# Side-chain changes in a minibinder against gamma-soluble NSF attachment protein

A largely helical surface that mixes hydrocarbon with charge poses a problem of placement. A binder has to cover the nonpolar side chains while leaving the nearby acids and bases with either water or a polar partner. The target here was such a surface on gamma-soluble NSF attachment protein from Endopterygota, and the binder was a 63-residue minibinder.

Target sequence: MSKIEEANEHIRQAEKALKLTFLKWRPDYEVAADEYSHAATCFRIAKSYAQCKDCLVKAADCYKQTKAWFHAAKSIEQALVICKEMGDLSEISKLAHSACSLFQQHGSPESGVTALDKAAKMLEATQPQQALELFKRAADIIMVGPAVLCHKSKQIITKI

Starting binder sequence: DDEADELAREMAKVRAVLKALAFVLDDDDDDEYLRRFFSFAYRIYLIYYKLYKEEKKKKKKKR

Modelled complex:
């Protein structure tokens, strides 16, 4: 299919960008991340979800190398959605925790809470223990959030 | 035995927090963080309730 062929060309370009040669002493993680992201889009359109997820994880790894924490976290969040589309819930909790940590490292804890909430809702019917832990982490992040929490709210929350 | 009792205790704690938060949120002094926390606490309560029911069902089968 032309979309799958297009995706494989993007993967080849990503691998080329990461390869060290006589003239290149450092992997080009920025180019590789972009190419893996394009490959993921192509695989998603072609409904090749396992390959789409793989590309998103690889893009996230490349973004981590450039300290682009937000883009890494967004890539992982997209992989979460693809796991749901596949019906493969086995990695959702792990991915959600990873995305949350990356969002926190970026300085956007509210985005981490959103990622945890999304993942927990995916898991709550079939894996309630995992969903519970994700919701608990989201609640914990909100409890230690911005300094503008009112005194009354903090008294109630700390009693938990 | 201990599992169902622990779940019941956790449910009671979360229910008490939800009740207290409902009084504060019903007051027009709204905190968006508090509303979000209420939403998560409510989801946590529902999961504890589901787990509690499942644990009670297991106890019935063991008898």
């Amino acid at each position: 299919m032309s979309k799958i062929e297009e995706a494989n060309e993007h993967i080849r370009q990503a691998e080329k960008a990461l390869k060290l040669t006589f003239l290149k002493w450092r992997p080009d993680y920025e180019v590789a991340a972009d190419e893996y992201s394009h490959a993921a889009t192509c695989f998603r359109i072609a409904k090749s979800y396992a390959q789409c997820k793989d590309c998103l994880v690889k893009a996230a790894d490349c973004y981590k190398q450039t300290k682009a924490w937000f883009h890494a976290a967004k890539s992982i969040e997209q992989a979460l959605v693809i796991c749901k589309e596949m019906g493969d819930l086995s990695e959702i909790s792990k991915l959600a925790h990873s995305a949350c940590s990356l969002f926190q490292q970026h300085g956007s804890p509210e985005s981490g809470v959103t990622a945890l909430d999304k993942a927990a809702k995916m898991l709550e019917a079939t894996q309630p223990q995992q969903a519970l832990e994700l919701f608990k982490r989201a609640a914990d992040i909100i409890m230690v959030g911005p300094a503008v929490l009112c005194h009354k709210s903090k008294q109630i929350i700390t009693k938990i | 035995d201990d599992e169902a009792d622990e779940l019941a205790r956790e449910m009671a704690k979360v229910r008490a927090v939800l009740k207290a938060l409902a009084f504060v949120l019903d007051d027009d002094d709204d905190d968006e963080y508090l509303r979000r926390f209420f939403s998560f606490a409510y989801r946590i309560y529902l999961i504890y309730y589901k787990l509690y029911k499942e644990e009670k069902k297991k106890k019935k089968k063991k008898r």

In the starting model, the binder's first helix lay against the target's C-terminal end, while its second helix ran along a nonpolar strip from target Ile142 to Pro128. Each design was made from, and compared with, the best one so far, called the working design. However plausible they appear, all the structures and binding effects described here were computed, and none was measured.

## Asp31 to Leu and Phe40 to Lys

With Asp31 changed to Leu and Phe40 to Lys, the binder was predicted to rank far below the working design. Asp31, in a loop, had only grazed target Val148 and Leu149, whereas Phe40, on the second helix, had nestled among target Val113, Asp117, Phe135, Ala138, Ala139 and Ile142. No reliable model of the new complex emerged. Putting a charge into that mostly nonpolar hollow was the likelier cause, although the changes were not separated.

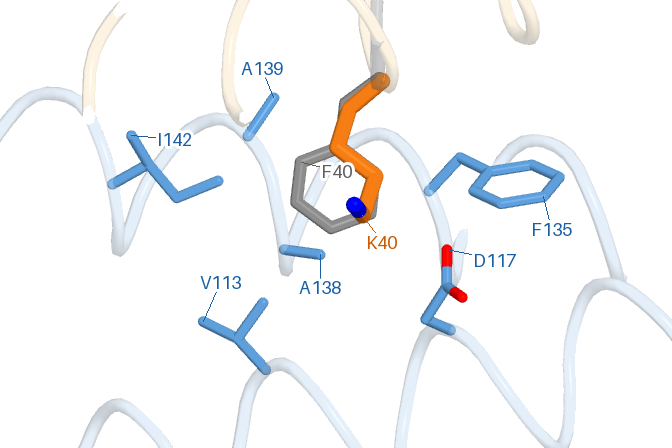
Phe40 to Lys near target Val113, Phe135 and Ile142, with the old side chain in gray, the new one in orange and target residues in blue. Throughout, dashed lines are the polar contacts of just the one model drawn; only those that persist from model to model count as bonds in the text.

## Tyr33 to Ala and Arg36 to Thr

Changing Tyr33 to Ala and Arg36 to Thr was affinity-neutral in the prediction. Early in the second helix, Tyr33 had covered target Ile142, Pro146 and Leu149, and alanine kept only a faint contact with Ile142. Threonine leaned on Ile142 as the arginine had, and binder Ala20 reached target Ile156. The tyrosine ring thus seemed dispensable, but the starting design was retained.

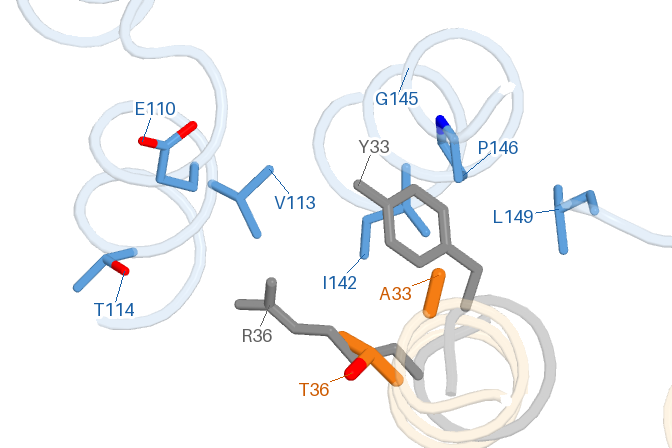
Tyr33 to Ala and Arg36 to Thr near target Ile142, Pro146 and Leu149.

## Phe40 to Met and Tyr48 to Leu

The binder was altered by Phe40 to Met and Tyr48 to Leu, and its modelled grip loosened. Methionine filled the same hollow but missed target Ala139. Farther along the helix, leucine preserved the contact with target Leu132 but, having no hydroxyl, lost the hydrogen bond to target Lys136. That lysine gained a salt bridge with binder Glu10, while binder Tyr33 left target Leu149. Either change could have accounted for the decline, and neither was kept.

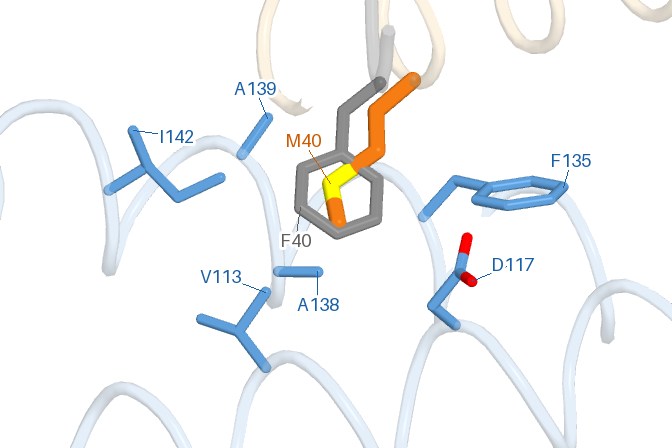
Phe40 to Met among target Phe135, Ala138, Ala139 and Ile142.

## Arg43 to Lys

With Arg43 changed to Lys, the binder likely ranked alongside the working design. Arginine had rested on target Phe135 and formed a salt bridge with target Glu124, close to the like charge of target Lys121. Lysine stayed on Phe135 and near Lys121 but paired with target Asp117 instead. One salt bridge apparently substituted for the other, and Arg43 remained.

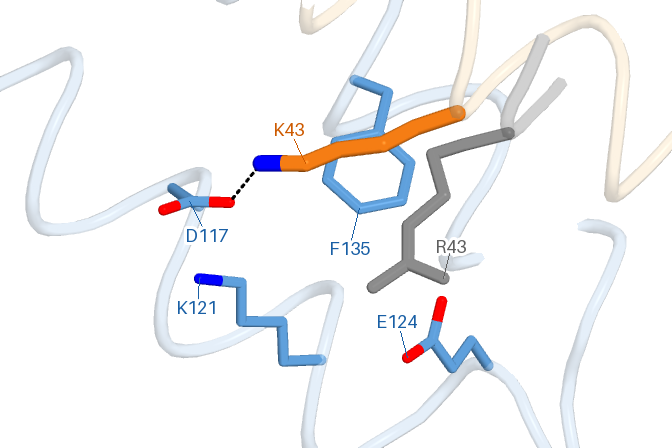
Arg43 to Lys beside target Asp117, Lys121, Glu124 and Phe135.

## Asp27 to Tyr and Phe37 to Val

The combination of Asp27 to Tyr and Phe37 to Val sharply reduced predicted affinity. Asp27, in the loop, had scarcely met target Lys152, while Phe37 had reached from the second helix to target Ala139, Ile142 and Ile157. The variant could not be placed on the target with confidence. Valine branches at its beta carbon, next to the backbone, and may have fitted poorly there, though the loop change could also have contributed.

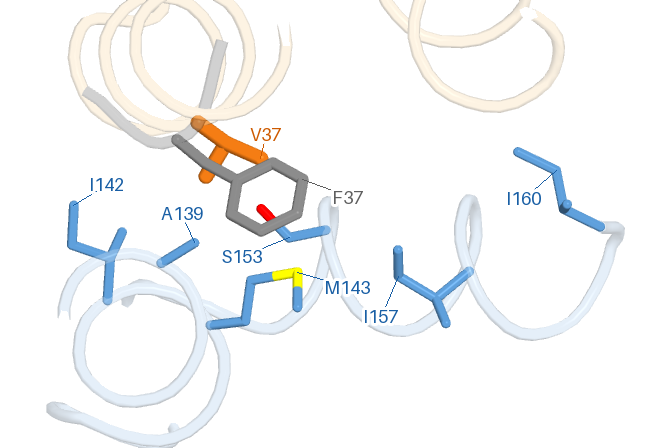
Phe37 to Val near target Ala139, Ile142 and Ile157.

## Phe40 to Trp and Leu51 to Met

When Phe40 became Trp and Leu51 became Met, the computed grip loosened greatly. Tryptophan retained the nonpolar neighbors of Phe40 and added a hydrogen bond to target Asp117. At the far end of the interface, methionine left target Pro128 and only brushed Gln129 and Leu132. An oversized ring, the loss of the proline contact, or both may have outweighed the new bond.

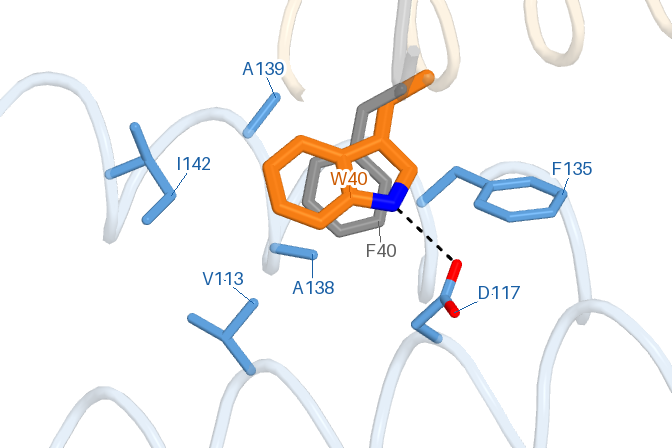
Phe40 to Trp among target Val113, Asp117, Phe135 and Ile142.

## Phe37 to Leu and Leu51 to Phe

With Phe37 changed to Leu and Leu51 to Phe, the binder was expected to rank above the working design. Leu37 kept target Ala139 and traded Ile142 and Ile157 for Met143. Phe51 stayed on target Pro128 and extended to Gln129, and binder Arg43 settled against its target partner Glu124. Aromatic faces often stack well on proline, and leucine suits a methionine neighbor, so either change could have helped. Both were carried into the new working design.

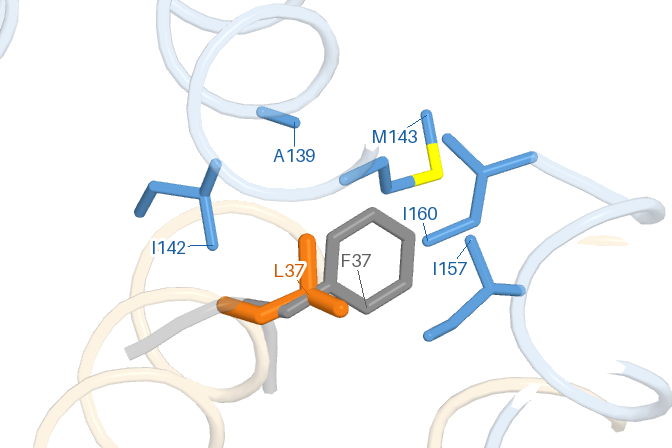
Phe37 to Leu near target Ala139, Ile142 and Met143.

## Tyr33 to Asp and Leu37 to Ala

Tyr33 to Asp with Leu37 to Ala left predicted affinity about the same. Aspartate largely gave up target Ile142. Alanine lost target Ala139 and made only glancing contact with Ile142 and Met143, while binder Leu21 gained target Ile157. The pair was not adopted, but its tolerance suggested that bulk was not essential at either position.

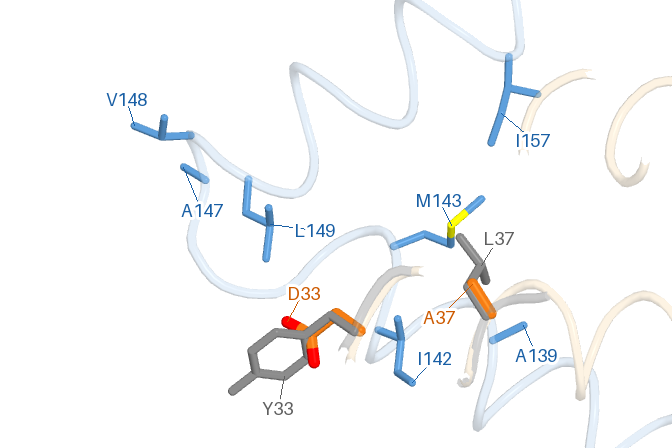
Tyr33 to Asp and Leu37 to Ala near target Ala139, Ile142 and Met143.

## Ala20 to Phe and Leu37 to Val

The binder was altered by Ala20 to Phe and Leu37 to Val, which greatly weakened its predicted hold. Phe20, on the first helix, met target Ile156 just as alanine had. Val37 kept target Met143 but lost Ala139, and binder Arg36 gained Ile142. Since alanine had been tolerated at position 37, valine's branched shape was a better suspect than its small size. Crowding by Phe20 could not be excluded.

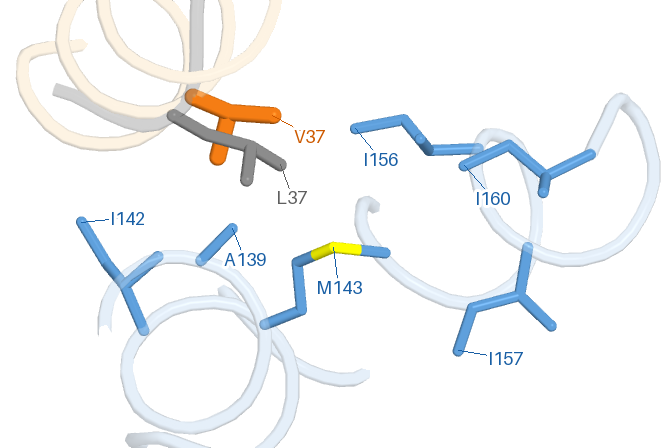
Leu37 to Val near target Ala139 and Met143.

## Asp28 to Gln

With Asp28 changed to Gln, the binder likely ranked level with the working design. Neither side chain at this loop position made lasting contact with the target, which probably explained why removing the charge mattered little. A new hydrogen bond from binder Tyr33 to target Glu110 brought no evident benefit, and Asp28 stayed.

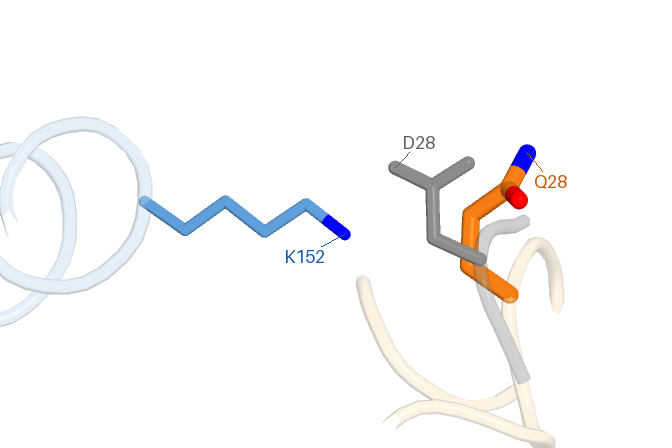
Asp28 to Gln, shown with target Lys152.

## Arg36 to Lys and Phe51 to His

The variant combining Arg36 to Lys with Phe51 to His had a much lower computed affinity. In the working design, Arg36 now made a hydrogen bond to target Thr114 and a salt bridge with Asp117. Lysine made neither and only skimmed Ile142, from which binder Tyr33 also withdrew. Histidine, smaller and more polar than phenylalanine, hardly reached target Pro128 and Gln129. Threonine had earlier been tolerated at position 36, which cast some suspicion on the histidine, although that was before the arginine had these partners.

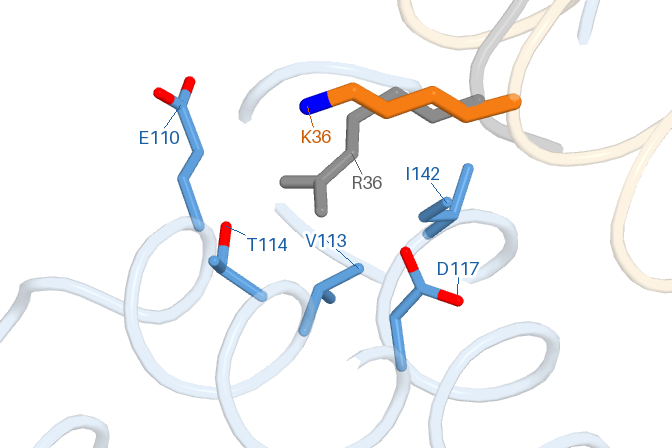
Arg36 to Lys near target Thr114, Asp117 and Ile142.

## Leu21 to Glu and Arg36 to Asp

Changing Leu21 to Glu and Arg36 to Asp severely loosened the modelled grip. Leu21, on the first helix, had lain against target Ile156, and Arg36 had engaged Thr114 and Asp117. No dependable bound arrangement was found. One new carboxylate would have faced hydrocarbon and the other a like charge, so either may have been responsible.

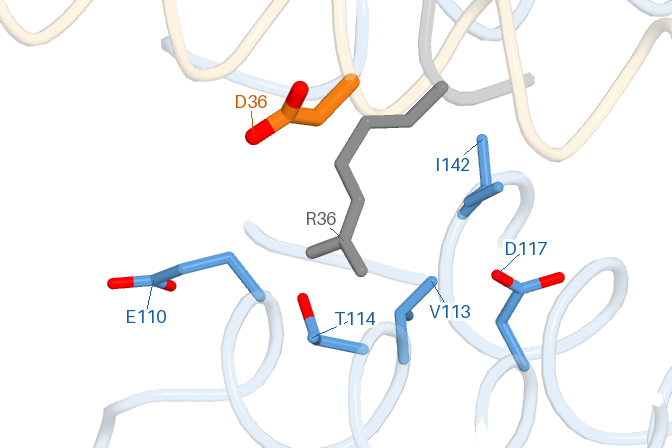
Arg36 to Asp near target Glu110, Thr114 and Asp117.

## Val17 to Tyr

With Val17 changed to Tyr, the binder was predicted to rank alongside the working design. From the first helix, valine had contacted target Lys159 and Ile160. Tyrosine kept Ile160 and exchanged Lys159 for Ile156 and Ile157. This end of the target seemed to have room for a ring without rewarding it, and Val17 was retained.

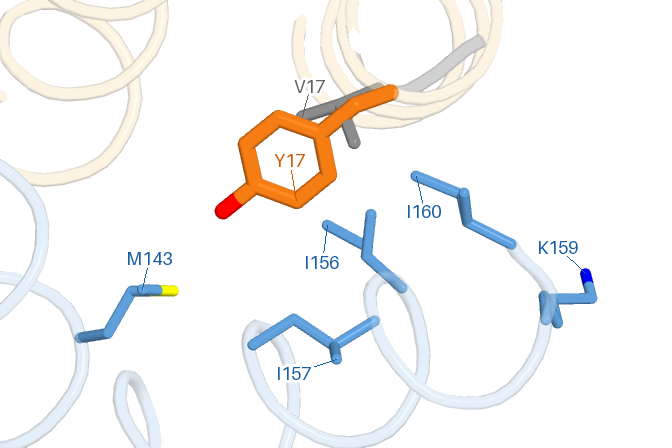
Val17 to Tyr beside target Ile156, Ile157, Lys159 and Ile160.

## Leu37 to Ile

Leu37 to Ile was an affinity-reducing change in the prediction. Isoleucine lost target Ala139 and Met143 and met Ile157 instead, while binder Arg36 gained Ile142. Because the two residues are isomers and nothing else was changed, the result pointed to shape. Together with the valine designs and the tolerated alanine, it suggested that beta branching was unsuitable here. Leu37 remained.

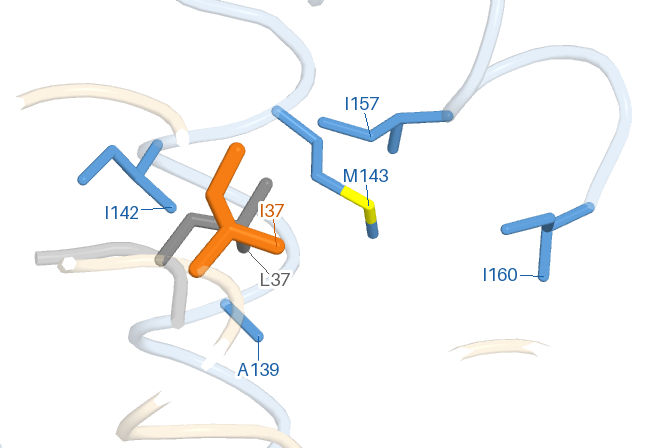
Leu37 to Ile near target Ala139, Met143 and Ile157.

## Tyr33 to Met

The binder was altered by Tyr33 to Met, and its predicted grip tightened. Methionine kept target Ile142 and also lay along Glu110. On the first helix, binder Leu21 gained target Ile157 and binder Val24 gained target His151. Designs with alanine or aspartate here had been neutral, so merely removing the ring seemed insufficient, and a long, flexible side chain probably fitted this edge better. Met33 joined the working design.

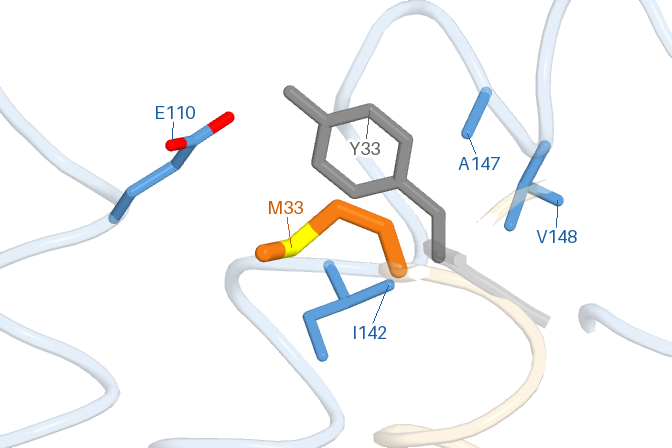
Tyr33 to Met beside target Glu110 and Ile142.

## Val24 to Met and Arg43 to Lys

With Val24 changed to Met and Arg43 to Lys, the binder likely ranked about level with the working design. Met24 reached beyond target His151 to Ser153 and Ile157, and binder Asp28 formed a hydrogen bond to His151. Lys43 preserved the Glu124 salt bridge and the Phe135 contact, and no longer sat close to target Lys121. These apparent gains did not explain the unchanged outcome, and neither change was kept.

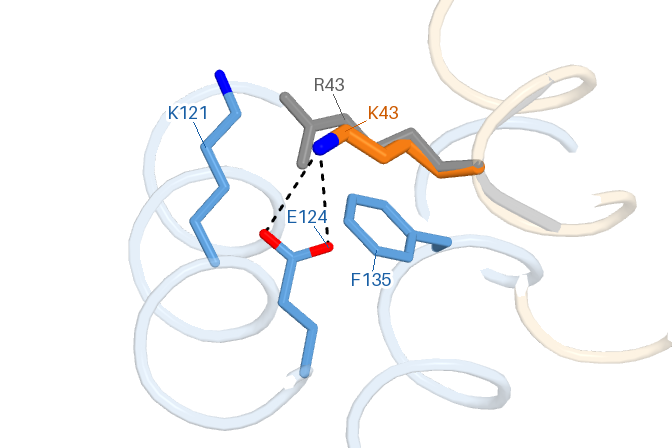
Arg43 to Lys beside target Lys121, Glu124 and Phe135.

## Phe40 to Ile

Phe40 to Ile was computed to be affinity-neutral. Isoleucine retained only target Phe135 and Ala139 from the hollow, and binder Arg36 lost its salt bridge with target Asp117. The contacts did not explain why so much could be surrendered. Phe40 stayed, but an aromatic ring was evidently not required, so the earlier methionine and tryptophan designs may have suffered from their particular shapes or from their accompanying changes.

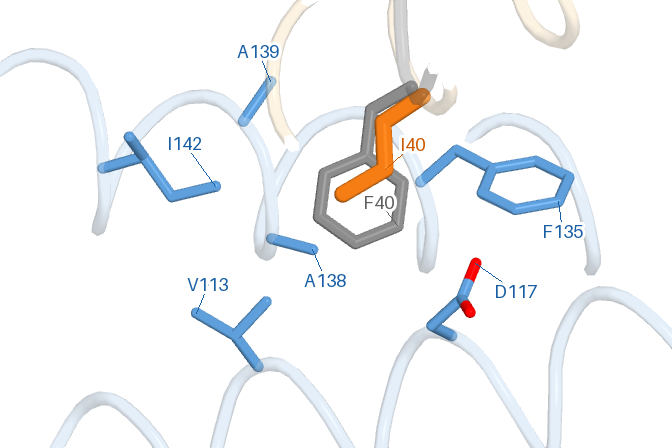
Phe40 to Ile among target Val113, Phe135, Ala139 and Ile142.

## Lys19 to Asp and Ile47 to Leu

Changing Lys19 to Asp and Ile47 to Leu kept the modelled grip as it was. Position 19, on the first helix, had no persistent target partner with either charge. Leu47 reproduced the contacts of isoleucine with target Pro128, Ala131, Leu132 and Phe135, suggesting that this patch accepted either isomer. Binder Phe23 gained target Ile156, Phe51 gained Leu132, and Val24 moved from His151 to Ile157. The pair was not adopted.

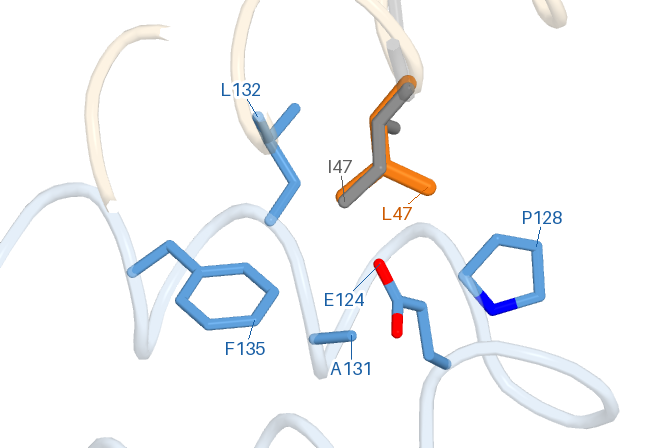
Ile47 to Leu against target Pro128, Ala131, Leu132 and Phe135.

## The resulting binder

The best design overall carried Tyr33 to Met, Phe37 to Leu and Leu51 to Phe. It was predicted to bind far better than the starting design, and its interface was modelled with confidence.

Final binder sequence: DDEADELAREMAKVRAVLKALAFVLDDDDDDEMLRRLFSFAYRIYLIYYKFYKEEKKKKKKKR

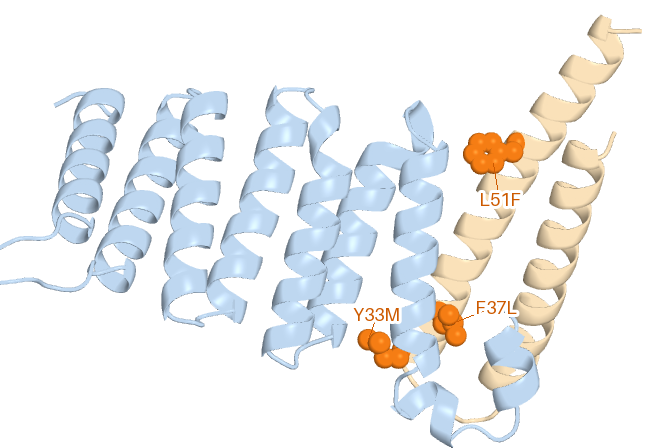
The final complex, with the target in pale blue, the binder in pale orange and the side chains that differ from the start as orange spheres.

## What the predictions favor at this site

The predictions favored a continuous nonpolar face on the binder's second helix. Met33 lay against target Glu110 and Ile142, Leu37 against Ala139, Ile142 and Met143, and Phe51 over Pro128 and Gln129. Only the methionine's benefit was isolated. Between them, Phe40, Ile44 and Ile47 covered the strip around target Leu132 and Phe135, with isoleucine acceptable at position 40 and leucine at 47. On the first helix, nonpolar residues at positions 17, 20, 21 and 24 covered the target's C-terminal end, and enlarging 17 or 24 brought no predicted gain.

Along the border, the favored design paired binder Arg36 with target Thr114 and Asp117, and binder Tyr48 with target Lys136. Either arginine or lysine served at position 43, near target Glu124.

The clearest thing to avoid was beta branching at position 37. On the weaker evidence of paired changes, the predictions also disfavored lysine, methionine or tryptophan at 40, histidine or methionine at 51, lysine or aspartate at 36, glutamate at 21, phenylalanine at 20 and leucine at 48.